User: How can an antibody grip a surface that mixes charged side chains with aromatic and aliphatic ones? The target is a GIY-YIG nuclease family protein from Cytophagales, and the binder is an antibody Fv.

Target: MPCRVGITTDPAKRKSYWESQVIGLKNWKILASYNAKSKALEHEKRYAERYGCKLSLGGVDGKGSWSVYRFEYLRTKPEKKPKS

Starting design: VH: QVQLTESGPGLVAPSQSLSITCTVSGFELTSDNVHWVRQPPGKGLEWLVVILRNGNTKYNSALKSRLSISKDNSKSQVFLKMNSLQTDDTAMYYCAREDFSFYWGQGTTLTVSS VL: DIELTQSPATLSVTPGDSVSLSCRASQSILKFLHWYQQKSHESPRLLIKYASFLESGIPSRFSGSGSGTDFTLSINSVETEDFGMYFCQQLFSTRETFGGGTKLEIK

In silico complex, binder last:
Amino acid sequence: MPCRVGITTDPAKRKSYWESQVIGLKNWKILASYNAKSKALEHEKRYAERYGCKLSLGGVDGKGSWSVYRFEYLRTKPEKKPKS
Amino acid sequence: QVQLTESGPGLVAPSQSLSITCTVSGFELTSDNVHWVRQPPGKGLEWLVVILRNGNTKYNSALKSRLSISKDNSKSQVFLKMNSLQTDDTAMYYCAREDFSFYWGQGTTLTVSS
Amino acid sequence: DIELTQSPATLSVTPGDSVSLSCRASQSILKFLHWYQQKSHESPRLLIKYASFLESGIPSRFSGSGSGTDFTLSINSVETEDFGMYFCQQLFSTRETFGGGTKLEIK
């Protein structure tokens, strides 16, 4: 089952975003929180490498604590089909 | 239900090779990582090797020259081989599945004795 | 390789006592640390993931804390079934290592 890992300063908002972007989201977890974004990014990278999860680039600029999250999903929601 | 079962020779003589099989059920070997870990009697745990879901491997650096790991995804089996056994290789040998959690087999005992 | 040093080697306690077990890493491992319990003749049992996350089915008297190099497993009000060995494991490096263990025994 595919997985994603990412960082956020707002876990609840980020979870809602992913619920809107994928089908079958489950096993959402906050793995850790760090005050330094760079530590959260390193955790994200190592977790992705270890478990083959896709990185989740982006997120809202924020101050304070950076949470590292992960989840599993069945598939991303369909993109618009190209005209052909 | 995730299940891992180790099977091996039990008793081997020094200088011979060990071959142990981990048979798994409840998950696909293409989805999760599998580790081998050993424990000498009355002592701590020693990590040996992992085979990642994509087939890449990482070895304990102190043992790398004597170890090899492989898997057969279609048979749900992971194989550990260790060469040049000595008496201090006597231990319980475990395989373990890793996804986000860690699930251990029951282990199989190896005794290396002349 | 990343060395994990557990202390103390042995803790002798009476049921009902609260205890803390230490695991120290030779370099920062962020929160890439798991805690295990192992009873005689059994496989290790995962207690705590990533320094502080309680594994499903583990009693809430177990908790973990720490980040970087210093980590603690706490057991609030030890029960008779808690006696046994406790190990930490780092997953920061793909060449994983375990601590030497702490034996929790009845006084």

Expert: It has to pair charges while covering the greasy parts. All structures and outcomes here are computed, with nothing measured experimentally. Binder residues carry HC or LC for heavy or light chain, and unprefixed residues are the target's. Numbering runs sequentially along each chain, without an antibody scheme.

User: The first round combines HC Asn33His and LC Tyr50Trp. The asparagine hydrogen-bonds to the Arg50 backbone, while the tyrosine lies against Leu31, His43 and Tyr47 and hydrogen-bonds to Tyr51. Do these swaps weaken binding?

Expert: No, predicted binding looks unaffected, so the start remains the running best. The histidine only grazes Tyr51, and the tryptophan keeps Leu31 and Tyr47. Those hydrogen bonds seem dispensable here.

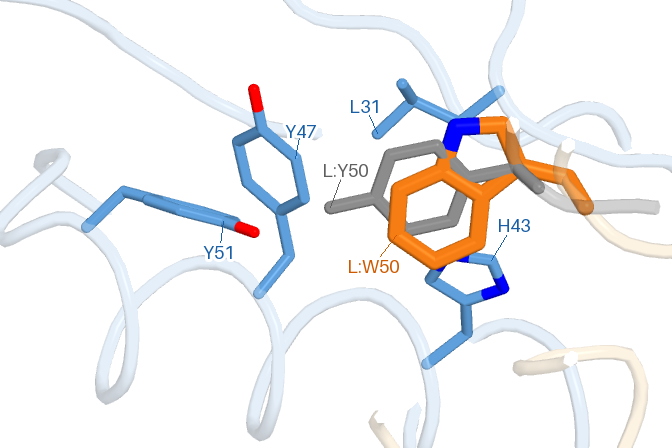
LC Tyr50Trp beside Leu31, His43, Tyr47 and Tyr51, with the old side chain gray, the new orange and target residues blue. Here and below, any dashes link polar atoms that lie close in one sampled model; a bond that most other predictions lack is treated as absent in the text.

User: HC Ser31 grazes Met1, and LC Phe92 rests on Glu42 and Arg46. How does HC Ser31Leu with LC Phe92Glu compare with the running best?

Expert: It falls short in predicted affinity, with no reliable pose. A carboxylate replacing the ring may be repelled by Glu42, though neither swap is isolated.

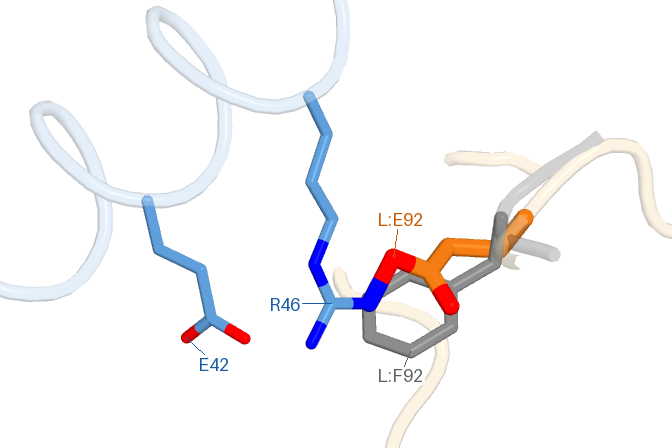
LC Phe92Glu with Glu42 and Arg46.

User: LC Lys31 contacts Ala32 and Tyr34, bonding to the latter through its backbone. LC Phe53 covers Ile30, Leu31 and Ala32, and LC Ser93 brushes Arg50. What follows from LC Lys31Pro, LC Phe53Val and LC Ser93Thr?

Expert: Decline, as predicted. The pose is uncertain. Proline lacks an amide hydrogen and could disrupt that backbone bond, but the other swaps may contribute.

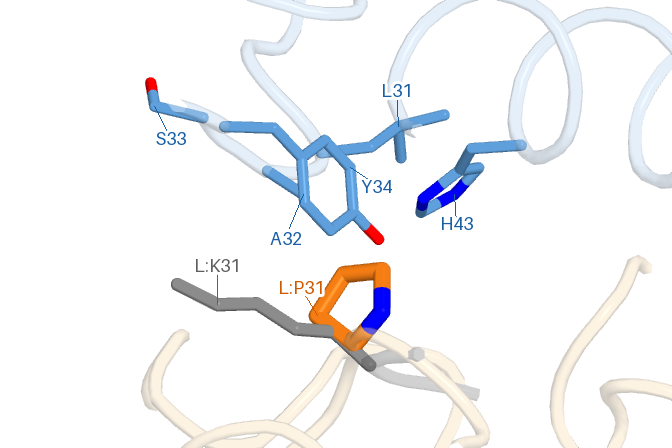
LC Lys31Pro, overlaid on the earlier pose, near Ala32, Ser33 and Tyr34.

User: HC Arg53 leans on Tyr51 and hydrogen-bonds to its backbone. Is binding preserved with HC Arg53Tyr?

Expert: Yes, essentially preserved in the model, leaving the running best unchanged. The ring settles against Tyr51 and Gly52, perhaps compensating for the lost bond.

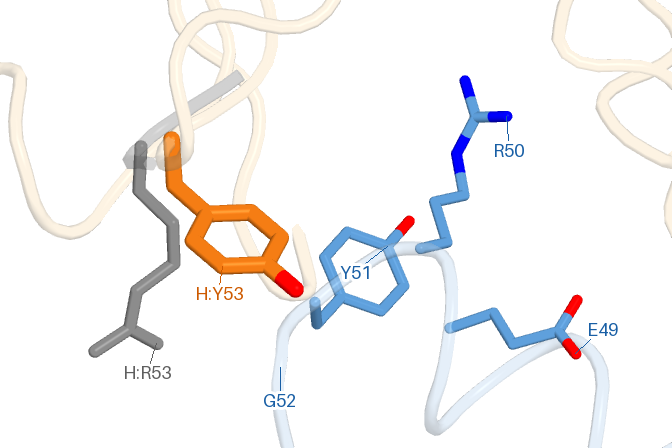
HC Arg53Tyr with Tyr51 and Gly52.

User: LC Leu30 nestles among Tyr34, Lys39, Glu42 and His43. Does LC Leu30His weaken binding?

Expert: Yes, predicted binding drops sharply, and no dependable pose emerges. This niche probably prefers a branched hydrocarbon to a flat, polar ring.

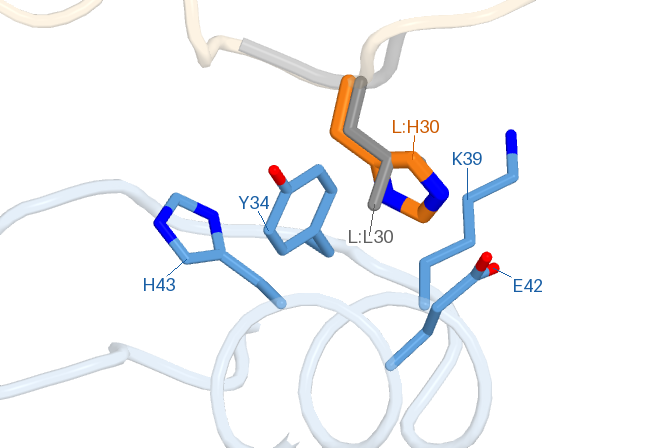
LC Leu30His, overlaid on the earlier pose, among Tyr34, Lys39, Glu42 and His43.

User: Next, HC Arg53Tyr joins LC Leu30Pro and LC Leu91Met. LC Leu91 touches Arg50 and bonds to it through its backbone. How does this variant compare?

Expert: It falls far short in the prediction and has no trustworthy pose. The tyrosine is tolerated alone, so suspicion falls on the light chain, where proline may fill the niche poorly.

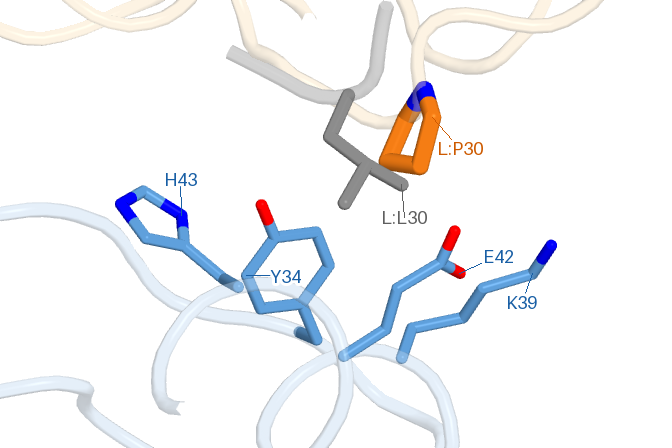
LC Leu30Pro with Tyr34, Lys39, Glu42 and His43.

User: HC Asp99 skims Tyr51, and LC Glu96 forms a salt bridge with Arg50. What is the verdict on HC Asp99Leu with LC Glu96Lys?

Expert: Decline. The predicted loss is large and the pose unresolved. Both swaps remove acids, and lysine would plausibly turn attraction to Arg50 into repulsion.

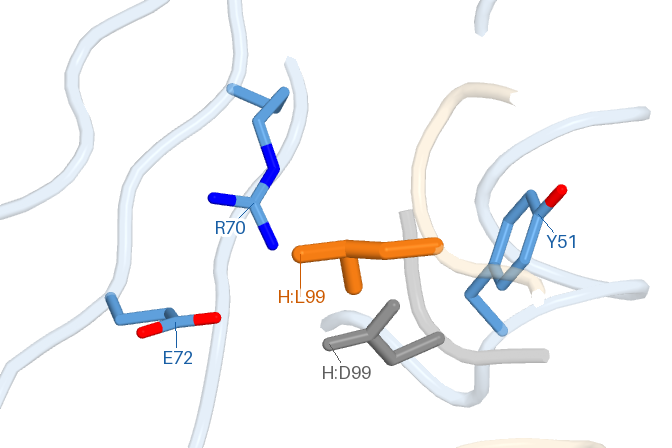
HC Asp99Leu near Tyr51, Arg70 and Glu72.

User: At those same positions and the arginine beside Tyr51, is binding preserved with HC Asp99Val, LC Glu96Gln and HC Arg53Trp?

Expert: No, it is predicted to be reduced, with no settled pose. Neutral glutamine cannot form the salt bridge, which is one possible cause among these changes.

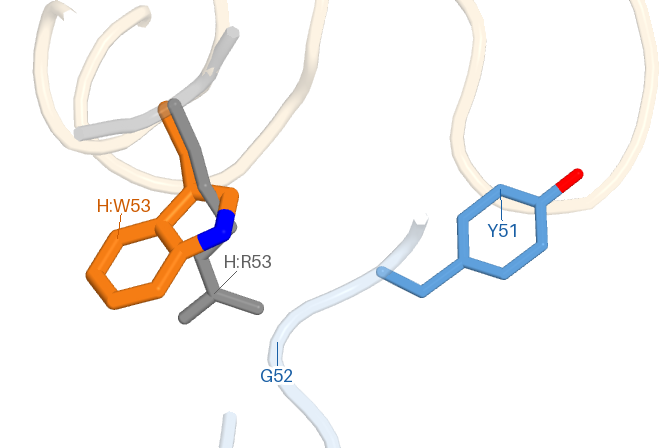
HC Arg53Trp, overlaid on the earlier pose, beside Tyr51 and Gly52.

User: HC Glu98 pairs with Arg50 and hydrogen-bonds to Tyr51. Does HC Glu98Trp weaken binding when combined with LC Leu30Asn in the niche and LC Phe92Tyr over Glu42 and Arg46?

Expert: Yes, greatly, according to the model, which finds no convincing pose. Losing either the acid or the leucine could be responsible.

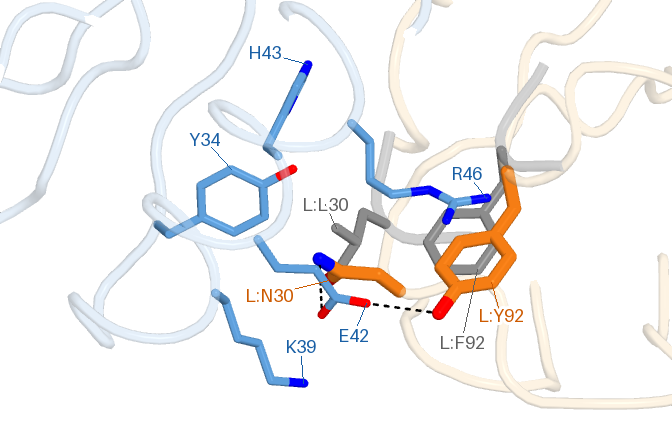
LC Leu30Asn and LC Phe92Tyr with Tyr34, Lys39, Glu42, His43 and Arg46.

User: HC Phe100 lies against Lys29 and Leu31. How does HC Phe100Asp compare?

Expert: It closely matches the running best in predicted affinity and is not adopted. Aspartate gives up Leu31 but forms a salt bridge with Lys29, apparently an even trade.

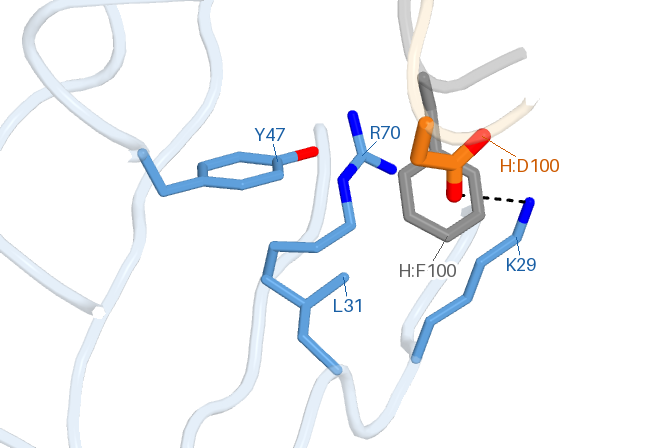
HC Phe100Asp with Lys29, Leu31, Tyr47 and Arg70.

User: HC His35 lightly touches Arg50. What is the effect of HC His35Phe with HC Phe100Trp, at the Lys29 and Leu31 contact?

Expert: None, computationally, so the start stays. The phenylalanine makes no lasting contact, and tryptophan covers the same residues as its predecessor. Extra bulk seems to add little.

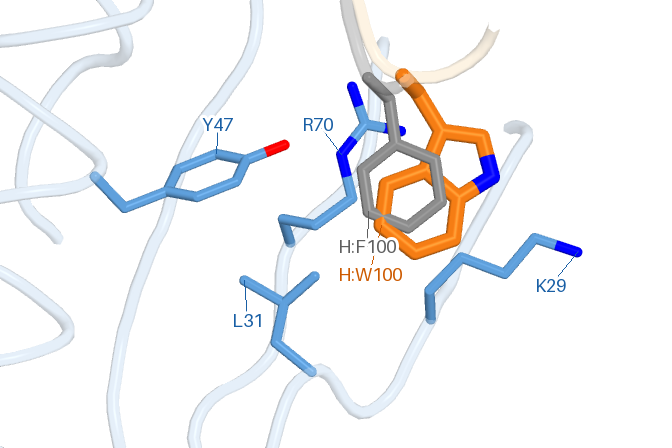
HC Phe100Trp with Lys29, Leu31, Tyr47 and Arg70.

User: LC Phe32 sits against His43 and Arg46. Is binding preserved when LC Phe32Trp joins the earlier HC Phe100Asp and LC Tyr50Trp?

Expert: Preserved and improved in the prediction, making this the running best. LC Trp32 hydrogen-bonds to His43 and extends to Tyr47, while LC Trp50 spans Leu31, His43, Tyr47 and Tyr51. HC Asp100 pairs with Lys29 and hydrogen-bonds to Tyr47. Indole offers both a broad face and a hydrogen-bond donor, which may suit this helix, but the gain belongs to the combination.

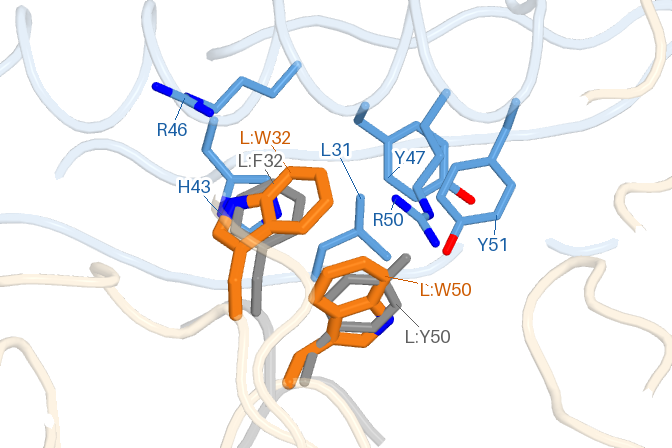
LC Tyr50Trp and LC Phe32Trp against Leu31, His43, Arg46, Tyr47 and Tyr51.

User: HC Leu52 hardly reaches Arg50. Does HC Leu52Arg weaken the new running best's binding?

Expert: No, it strengthens predicted binding and is carried forward. The arginine sits near the like-charged Arg50, so its own contacts do not explain the gain. LC Leu91 regains a backbone bond to Arg50 that the previous round removes, suggesting an indirect effect.

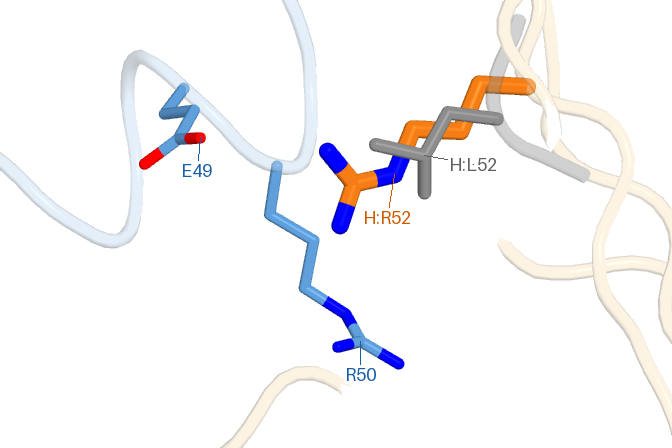
HC Leu52Arg near Glu49 and Arg50.

User: HC Asp32 has no consistent target contact, and LC Phe53 now covers Ile30 and Leu31. How does HC Asp32Tyr with LC Phe53Ile compare?

Expert: It outperforms the running best in the model and replaces it. The tyrosine makes no stable contact either, and isoleucine only brushes Ile30 and Leu31, leaving the improvement unexplained.

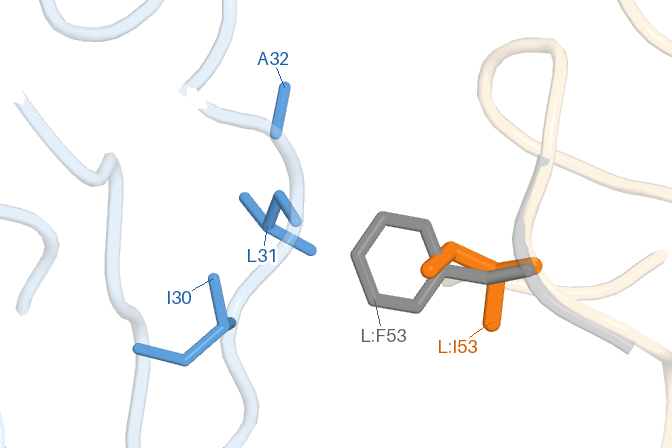
LC Phe53Ile beside Ile30, Leu31 and Ala32.

User: LC Phe92 still rests on Glu42 and Arg46, with a backbone bond to the latter. What is the word for LC Phe92Pro?

Expert: Decline, in modelled binding. Proline barely reaches Arg46, and farther away HC Asp100 loses a salt bridge it has by now formed with Arg70. The missing ring and a stiffer loop could both matter.

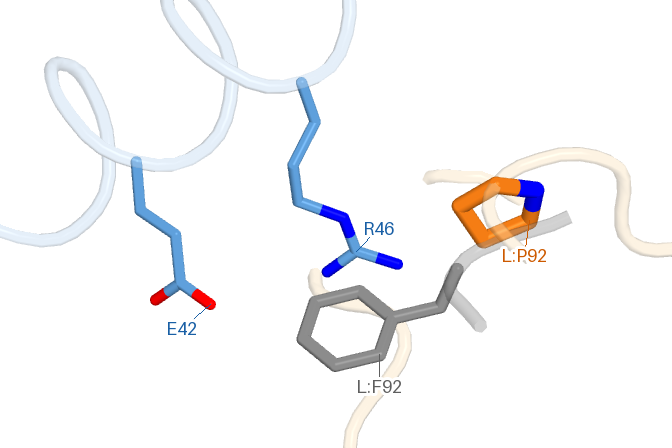
LC Phe92Pro with Glu42 and Arg46.

User: HC His35 grazes Arg50, and LC Ile53 brushes Ile30 and Leu31. LC Trp32 now spans His43, Arg46, Tyr47 and Arg50. Is binding preserved with HC His35Gln, LC Trp32Tyr and LC Ile53Phe?

Expert: No, predicted binding is much reduced. The glutamine has no steady contact, and phenylalanine again covers Ile30 and Leu31. The tyrosine hydrogen-bonds to the helix backbone but no longer packs against Tyr47 or Arg50. Reduced coverage is a plausible cause, though not isolated.

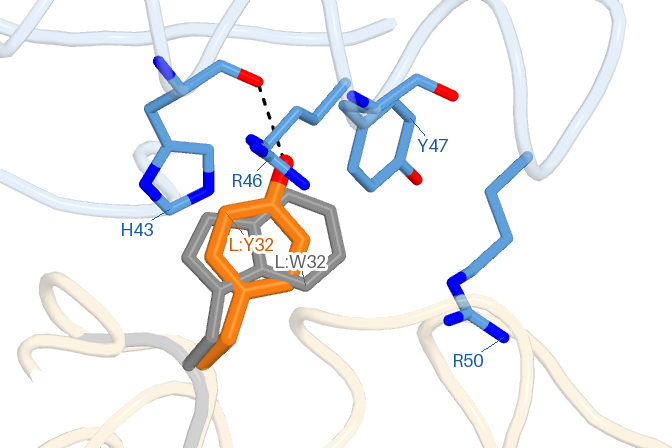
LC Trp32Tyr with His43, Arg46, Tyr47 and Arg50.

User: HC Asp100 engages Tyr47 and Arg70, LC Trp32 lies along the helix, and LC Glu96 pairs with Arg50. Do HC Asp100Gln, LC Trp32Leu and LC Glu96Tyr weaken binding?

Expert: Yes, the predicted loss is large. Glutamine keeps Tyr47 but drops Arg70, leucine touches only His43 and Arg46, and tyrosine hydrogen-bonds to Arg50 without pairing its charge. HC Glu98 also loses its bridge to Arg50. Neutral hydrogen bonds seem poor substitutes here, though the smaller leucine may share the blame.

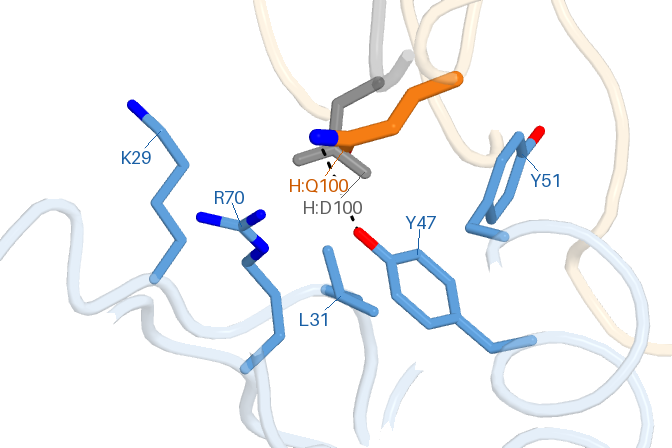
HC Asp100Gln with Tyr47, Tyr51 and Arg70.

User: Which design is best overall?

Expert: The one carrying HC Asp32Tyr, HC Leu52Arg, HC Phe100Asp, LC Phe32Trp, LC Tyr50Trp and LC Phe53Ile. It is predicted to bind far better than the start, with a confidently modelled interface.

Final design: VH: QVQLTESGPGLVAPSQSLSITCTVSGFELTSYNVHWVRQPPGKGLEWLVVIRRNGNTKYNSALKSRLSISKDNSKSQVFLKMNSLQTDDTAMYYCAREDDSFYWGQGTTLTVSS VL: DIELTQSPATLSVTPGDSVSLSCRASQSILKWLHWYQQKSHESPRLLIKWASILESGIPSRFSGSGSGTDFTLSINSVETEDFGMYFCQQLFSTRETFGGGTKLEIK

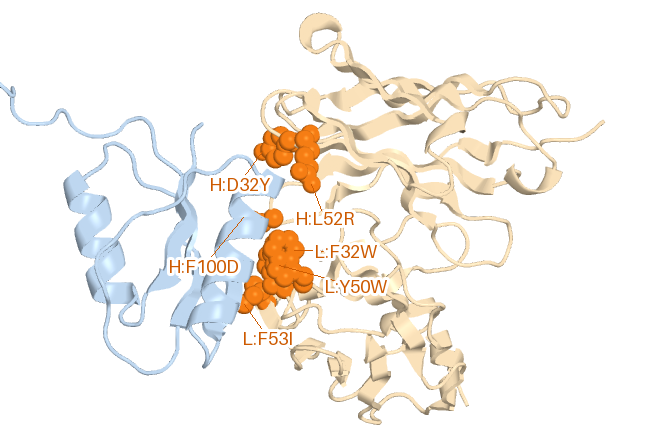
The whole final complex, with the target pale blue, the binder pale orange and changed side chains as orange spheres.

User: What does this target want from a binder?

Expert: The predictions favor acids at HC 98 and LC 96 around Arg50, and tryptophans at LC 32 and LC 50 across His43, Tyr47 and their neighbors, although that evidence comes from combined swaps. Single swaps support leucine at LC 30 beside Tyr34, phenylalanine at LC 92 over Glu42 and Arg46, and, less explicably, arginine at HC 52. HC 100 accepts a ring or an acid, with aspartate reaching Tyr47 and Arg70 in the final design, and HC 53 accepts arginine or tyrosine.

The predictions disfavor polar residues at LC 30, proline at LC 30, LC 31 or LC 92, shrinking LC Trp32, and removing the acids that face Arg50.